Recognition of a Sphingomonas integrase domain by a helical minibinder

The target was a phage integrase central domain-containing protein from Sphingomonas, and the sequence used may represent just one of its domains.

Target sequence: MKAELAAKTTYGLVAEEYIQKKEREGRLPATIKKSRWFLELPGGIANRPIALVTPHELLDVLKRVKRRGYHETALRLRSFAGRAFRYGFATLRTERNSADILRVSLTAPKLKHHAAII

Its binding site was mostly helical and rich in positive charge. Target residues Lys21, Lys22, Arg27, Arg83 and Arg86 lay around Tyr18 and Tyr87, with a more hydrophobic stretch at Phe89, Ala90 and Leu92. All structures here were modeled, so every reported effect on binding is a prediction.

The starting minibinder, 92 residues long: MSEEELRRMIAEGRRLAADALREVADDPDIARLVRFFDNLREDNLTLERVDENRRILRRYLRRNRGDVEKYKGLAYLYVDFAEYLDEAAEEQ

Predicted structure:
Amino acid sequence: MKAELAAKTTYGLVAEEYIQKKEREGRLPATIKKSRWFLELPGGIANRPIALVTPHELLDVLKRVKRRGYHETALRLRSFAGRAFRYGFATLRTERNSADILRVSLTAPKLKHHAAII
Amino acid sequence: MSEEELRRMIAEGRRLAADALREVADDPDIARLVRFFDNLREDNLTLERVDENRRILRRYLRRNRGDVEKYKGLAYLYVDFAEYLDEAAEEQ
Repeated sequence: MKAELAAKTTYGLVAEEYIQKKEREGRLPATIKKSRWFLELPGGIANRPIALVTPHELLDVLKRVKRRGYHETALRLRSFAGRAFRYGFATLRTERNSADILRVSLTAPKLKHHAAII
Repeated sequence: MSEEELRRMIAEGRRLAADALREVADDPDIARLVRFFDNLREDNLTLERVDENRRILRRYLRRNRGDVEKYKGLAYLYVDFAEYLDEAAEEQ
């Protein structure tokens, strides 16, 4: 019987592991404090299996933060979440389909199209 | 992030990959990681190259799941390189 523990790895577990690495490196406490606050946010993604968190689910949580007037905080949390998903992907906590979460641009407008012209 | 910090990250990657090669001799993915960091410079770092390095690491770890904890340092560097590039793009 194979253990299915990988499907139970939450966003919070992966993000906390990355936060602890940054703490050991002496990273800025304010950034770490914001990241931990996000993990404790009611209705957040911390308890969601990281492989199941969609870009829309992440954006919905971030929109709630923005609607409360915390625009700069939402921007930084989006950047942090991207780092946590990249780490989770690199360490086999998410599958190839979750790589679409890593493609959500945290820094640029959404759309780039090439029109095919003959 | 500064060019000095980028140089330190590149040097750390070379060190970690070389350590892995000493432990896992003749593994083709580890050899590719070593070549990646040996050829990496400040002027050829791109998201595409960083993503290739990530894919090589994942391929190795899929065959060697017991090594995930041992080689977390390489995964952290992937994240740090990607962050550096995202910040650089925002400043244009």

The binder met the target through its third and fourth helices. Each mutant was made from the current lead, initially this starting design, and was compared with it. Swaps always refer to binder positions.

The first mutant, K72A+D80Y, ranked far lower. In the binder's fourth helix, Lys72 had formed a salt bridge with target Glu17, and Asp80 had paired with target Lys21 and Lys22. The mutant could not be placed reliably on the target. Losing these charge pairs may have mattered, but the two swaps could not be judged separately.

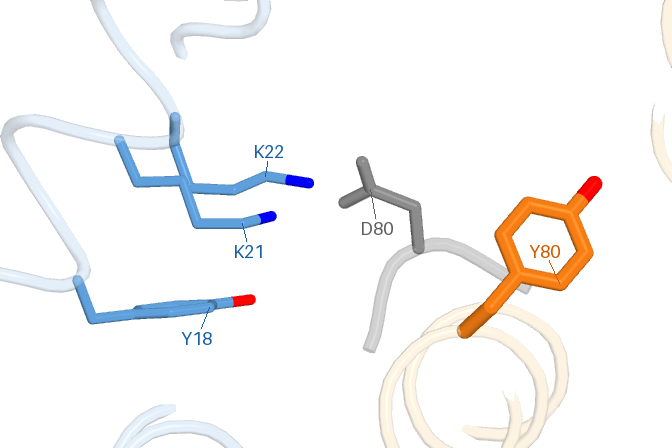
D80Y near target Tyr18, Lys21 and Lys22, with the old side chain in gray, the new one in orange and target residues in blue. The close-ups each come from a single predicted structure, whose polar contacts are dashed; only those that persist from model to model count as bonds in the text.

R54A+K72A ranked higher and became the current lead. Ala54, in the third helix, still lay against target Phe89, as the arginine had. Ala72 gave up the bridge to target Glu17 but also removed a positive charge near target Arg93. The binder repositioned, bringing its Asp51 to target Arg86 and its Arg55 to Phe89. Shedding positive charge plausibly suited this basic surface, although neither swap could take sole credit. The result also pointed to D80Y as the likelier problem in the first mutant.

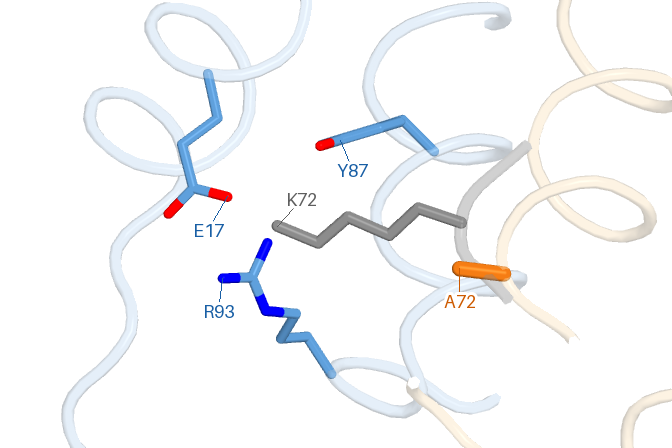
K72A with target Glu17, Tyr87 and Arg93.

E87I left the ranking essentially unchanged. Binder Glu87, in the fourth helix, had only grazed target Arg27, and isoleucine found no lasting partner, so there was apparently little to lose.

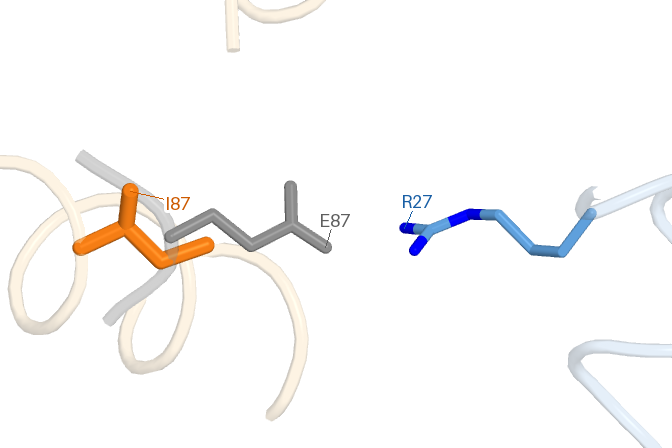
E87I with target Arg27.

R55H+A82E ranked lower. Binder His55 kept the contact with target Phe89, and Glu82 added a salt bridge to target Arg86, which alanine had simply rested against. However, binder Asp51 lost its own bridge to Arg86. The two acids may have competed for that arginine, though the histidine could also have been responsible.

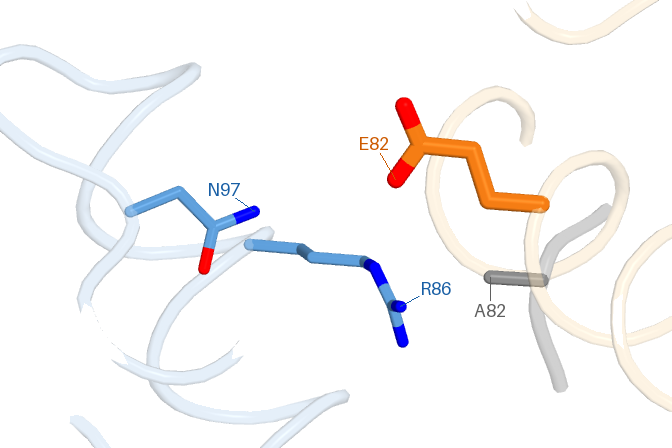
A82E with target Arg86 and Asn97.

With E87D, the design ranked about level with the current lead. The shorter acid traded a glancing contact with target Arg27 for a salt bridge to target Arg83. That bridge brought no evident benefit, perhaps because exposed charges are already well satisfied by water.

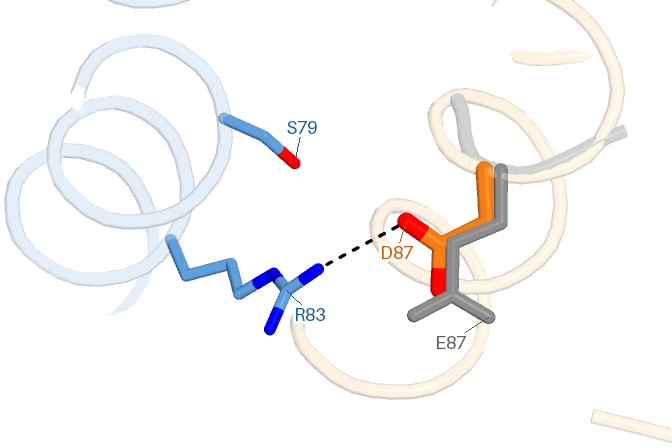
E87D with target Ser79 and Arg83, the old binder laid onto the new pose.

D80L ranked far lower. Binder Asp80 had paired with target Lys21, despite lying near the similarly charged Glu25, and with leucine no dependable binding arrangement emerged. This single swap suggested that the position needed an acid, since a hydrophobic group cannot compensate a nearby lysine's charge.

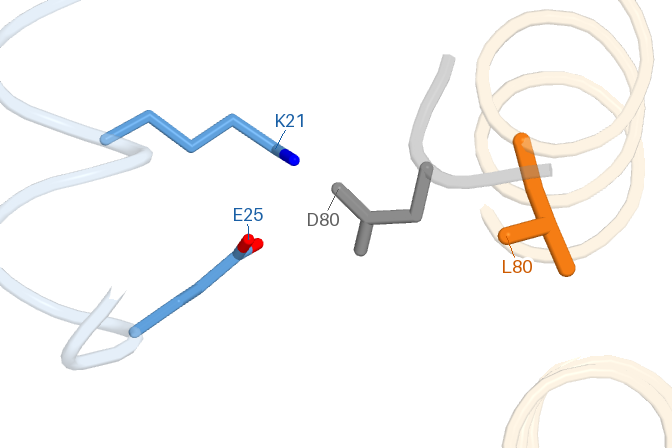
D80L with target Lys21 and Glu25.

The Y76K mutant ranked lower. Binder Tyr76, in the fourth helix, had lain against target Lys21 and Tyr87 and hydrogen-bonded to the latter. Lysine reached target Tyr18, Lys21 and Lys22 and formed a salt bridge with Glu25, but left Tyr87. The new bridge probably could not repay the loss of a broad aromatic surface, especially with two target lysines alongside.

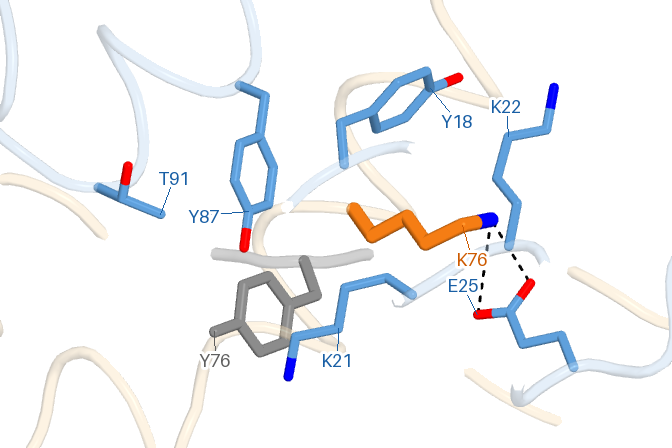
Y76K with target Tyr18, Lys21, Lys22, Glu25, Tyr87 and Thr91.

A75F+E83Y ranked far lower. Binder Ala75 had just brushed target Ala90, while binder Glu83 had bridged target Lys22 and Arg27 and lain along Arg83. The mutant's position on the target was uncertain. Either crowding by the new rings or loss of the acid could have been the cause.

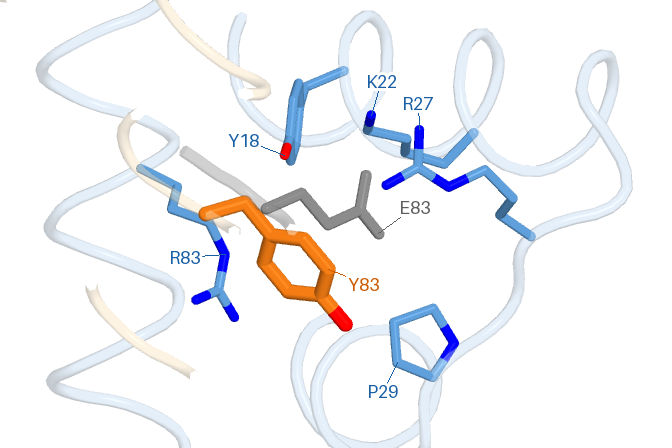
E83Y with target Tyr18, Lys22, Arg27, Pro29 and Arg83.

A82Q made no real difference to the ranking. Glutamine preserved the contact with target Arg86 and added a hydrogen bond to it. The position evidently had room for a longer, neutral side chain but gained little from one.

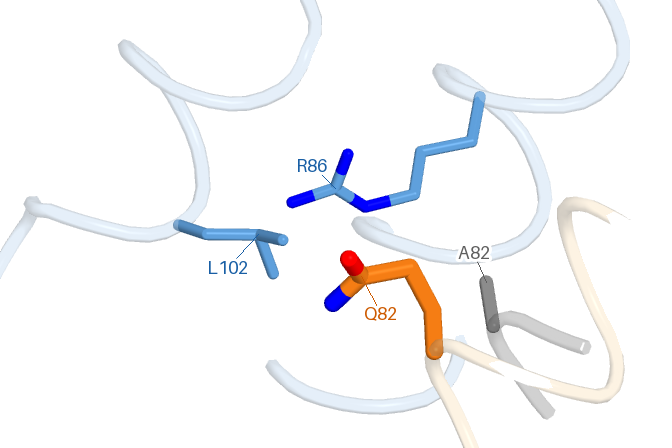
A82Q with target Arg86 and Leu102.

A54G also ranked about the same. Removing the methyl group left only a faint contact with target Phe89, while elsewhere binder Glu83 gained a hydrogen bond to target Tyr18. The side chain at position 54 seemed to contribute little.

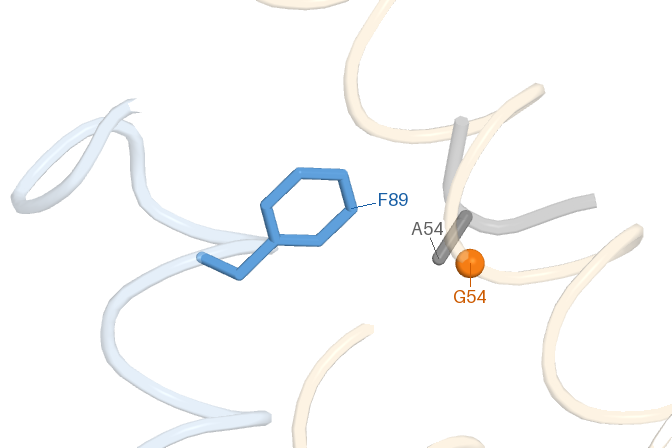
A54G with target Phe89.

R58H ranked higher and was carried forward. Binder Arg58, in the third helix, had hydrogen-bonded to the backbone of target Phe89 and Thr94, touched Phe89 and Leu92, and formed a salt bridge with Glu95. Histidine gave up Thr94 but kept the Phe89 backbone bond and both hydrophobic contacts, and it nestled against Glu95 with a hydrogen bond. Binder Glu83 also bonded to target Tyr18. A compact ring may have suited this mixed polar and hydrophobic spot better than a long, flexible cation.

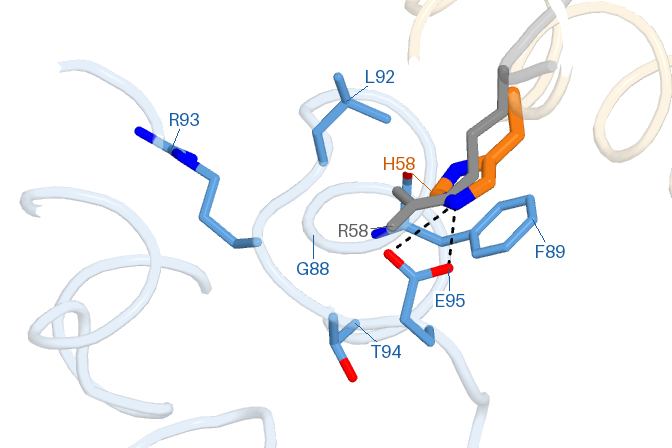
R58H with target Gly88, Phe89, Leu92, Arg93, Thr94 and Glu95.

H58S+D86N ranked far lower. Binder His58 had engaged target Phe89, Leu92 and Glu95, and binder Asp86 had paired with target Arg83. No trustworthy complex was obtained. Serine may have been too short, and asparagine lacked the charge, but their effects could not be separated.

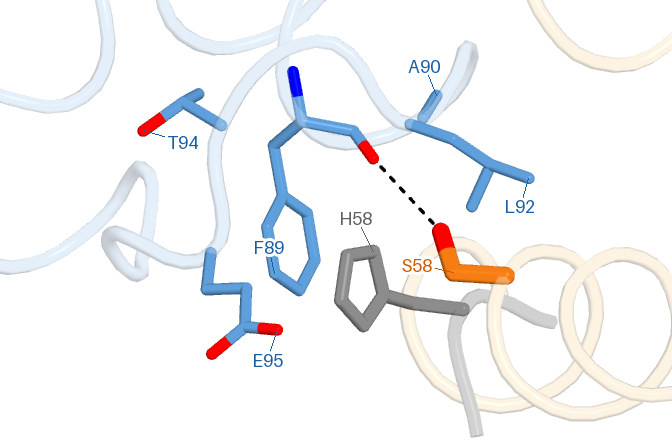
H58S with target Phe89, Ala90, Leu92, Thr94 and Glu95.

The charge reversal E83K ranked lower. Lysine still lay along target Arg83 but lost the glutamate's salt bridges to target Lys22 and Arg27 and its hydrogen bond to Tyr18. The binder moved, and its Asp80 switched from target Lys21 to Lys22. Repulsion within this basic cluster was a likely explanation.

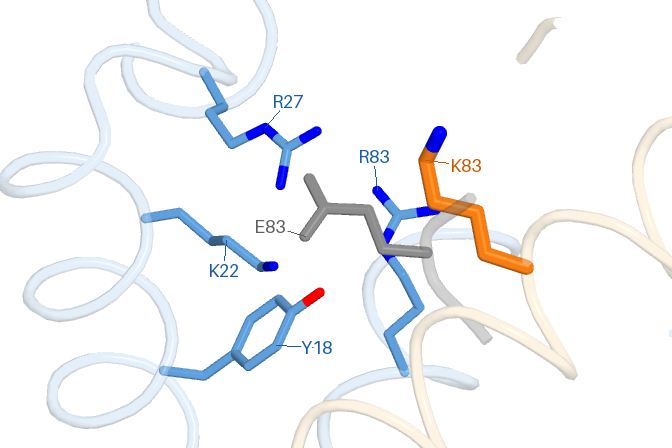
E83K with target Tyr18, Lys22, Arg27 and Arg83.

F81P ranked higher and became the current lead. Neither phenylalanine nor proline at this fourth-helix position touched the target consistently. The binder nevertheless settled differently: its Glu5 paired with target Arg27 and its Val68 met target Thr91, while its Tyr78 left target Arg86 and its Ala75 left target Ala90. Proline usually disturbs a helix and may have reshaped this one, but the contacts did not clearly explain the gain.

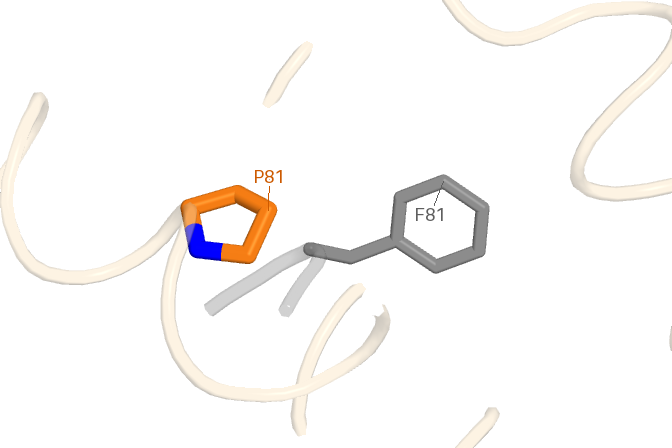
F81P, with no target residue close enough to be drawn.

M1W+E90Y ranked far lower. Binder Met1 had rested against target Arg27, while Glu90, late in the fourth helix, had bridged target Arg76 and hydrogen-bonded to Ser79. The mutant had no convincing placement. Loss of another acid was a plausible cause, as was the bulk of either ring.

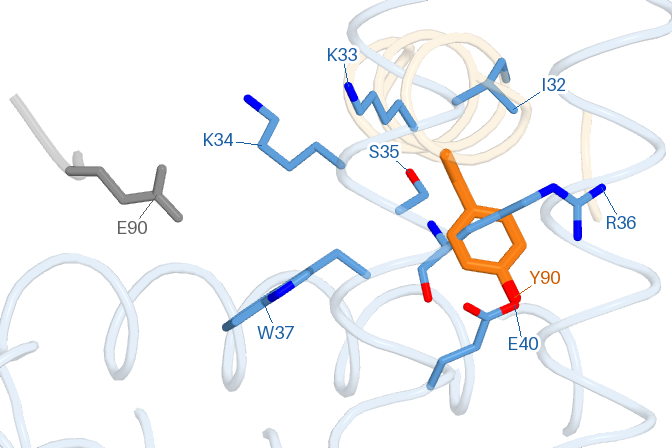
E90Y with target Ile32 through Trp37 and Glu40, the mutant laid onto the earlier design's pose.

Q92N ranked far lower as well. The binder's terminal glutamine had lain against target Lys110 and His113, whereas asparagine, one methylene shorter, held neither. The binder shifted, losing the contacts of its Met1 with target Arg27 and its Val68 with target Thr91. Reach may have mattered, though this loss only partly explained so large a drop.

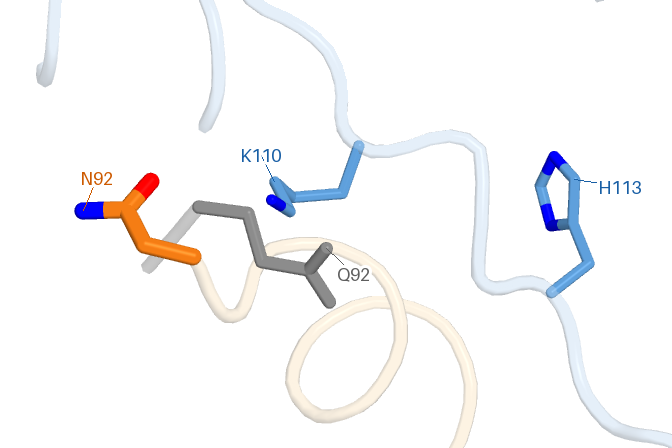
Q92N with target Lys110 and His113.

With H58N, the design ranked far lower. Asparagine retained the bond to the target Phe89 backbone and the contacts with Phe89 and Leu92, but lost the hydrogen bond to Glu95. Binder Asp80 also lost a close contact with target Lys22. Since arginine had reached Glu95 too, histidine's advantage probably lay in combining that reach with the shape of its ring.

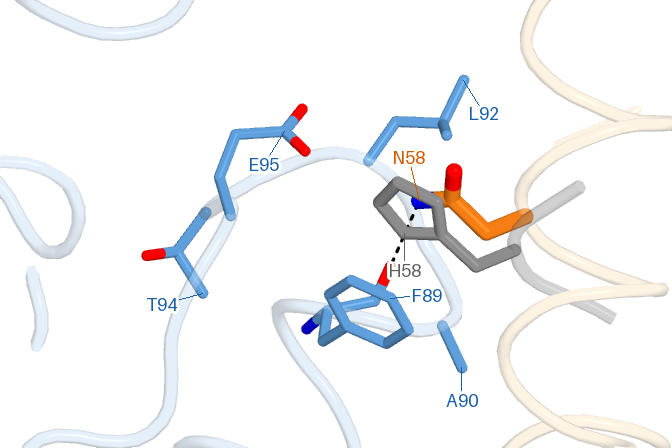
H58N with target Phe89, Ala90, Leu92, Thr94 and Glu95.

D51P+H58R ranked far lower. Proline removed the salt bridge from binder Asp51 to target Arg86 and may have strained the third helix. The restored Arg58 regained its links to target Thr94 and Glu95, but the binder moved and its Met1 and Glu5 left target Arg27. Arginine had already ranked below histidine, so both swaps may have contributed.

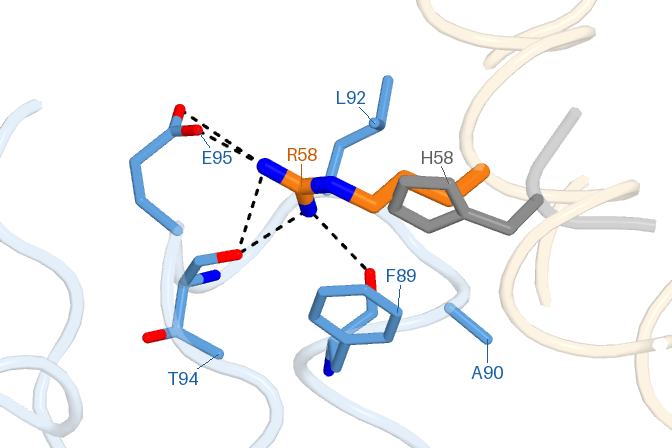
H58R with target Phe89, Ala90, Leu92, Thr94 and Glu95.

Y76F+E83Q ranked far lower. Binder Phe76 kept the tyrosine's contacts with target Tyr18, Lys21, Lys22, Glu25 and Tyr87. Binder Gln83 hydrogen-bonded to target Arg86 but lost the salt bridges to Lys22, Arg27 and Arg83, and the binder changed position. The missing charge was the likelier cause, in keeping with E83K, although a role for the tyrosine hydroxyl could not be excluded.

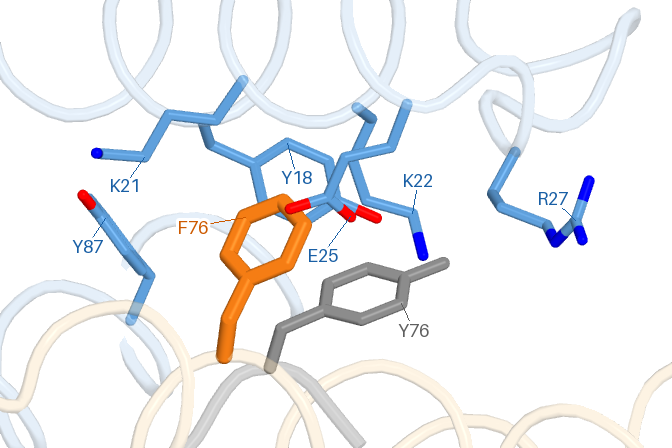
Y76F with target Tyr18, Lys21, Lys22, Glu25, Arg27 and Tyr87.

The best design overall carried R54A+R58H+K72A+F81P. It ranked far higher than the starting design, and its interface was predicted with confidence.

Final sequence: MSEEELRRMIAEGRRLAADALREVADDPDIARLVRFFDNLREDNLTLERVDENARILHRYLRRNRGDVEKYAGLAYLYVDPAEYLDEAAEEQ

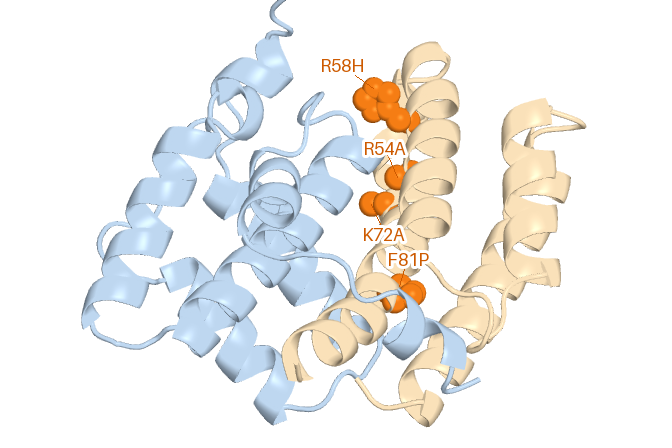
The final complex, with the target in pale blue, the binder in pale orange and side chains that differ from the start as orange spheres.

For this target, the predictions favored acids at binder positions 80 and 83, facing target Lys22, Arg27 and Arg83. Acids at binder positions 51, 86 and 90 also paired with target arginines, though they were changed only in double mutants. Histidine was preferred at binder position 58, beside target Phe89, Leu92 and Glu95, as were tyrosine at 76, against target Tyr18 and Tyr87, and glutamine at 92, by target Lys110 and His113. Binder Leu61, Val68 and Val79 supplied hydrophobic contacts that were never varied. Alanines at 54 and 72 were favored as a pair, and proline at 81 appeared to act indirectly.

The predictions argued against replacing the central acids with hydrophobic or basic groups, putting lysine at 76, or shortening the side chains at 58 and 92 to asparagine. Extra polar bonds at 82 and 87 brought no predicted gain, so a new salt bridge or hydrogen bond was not in itself a sign of a better design.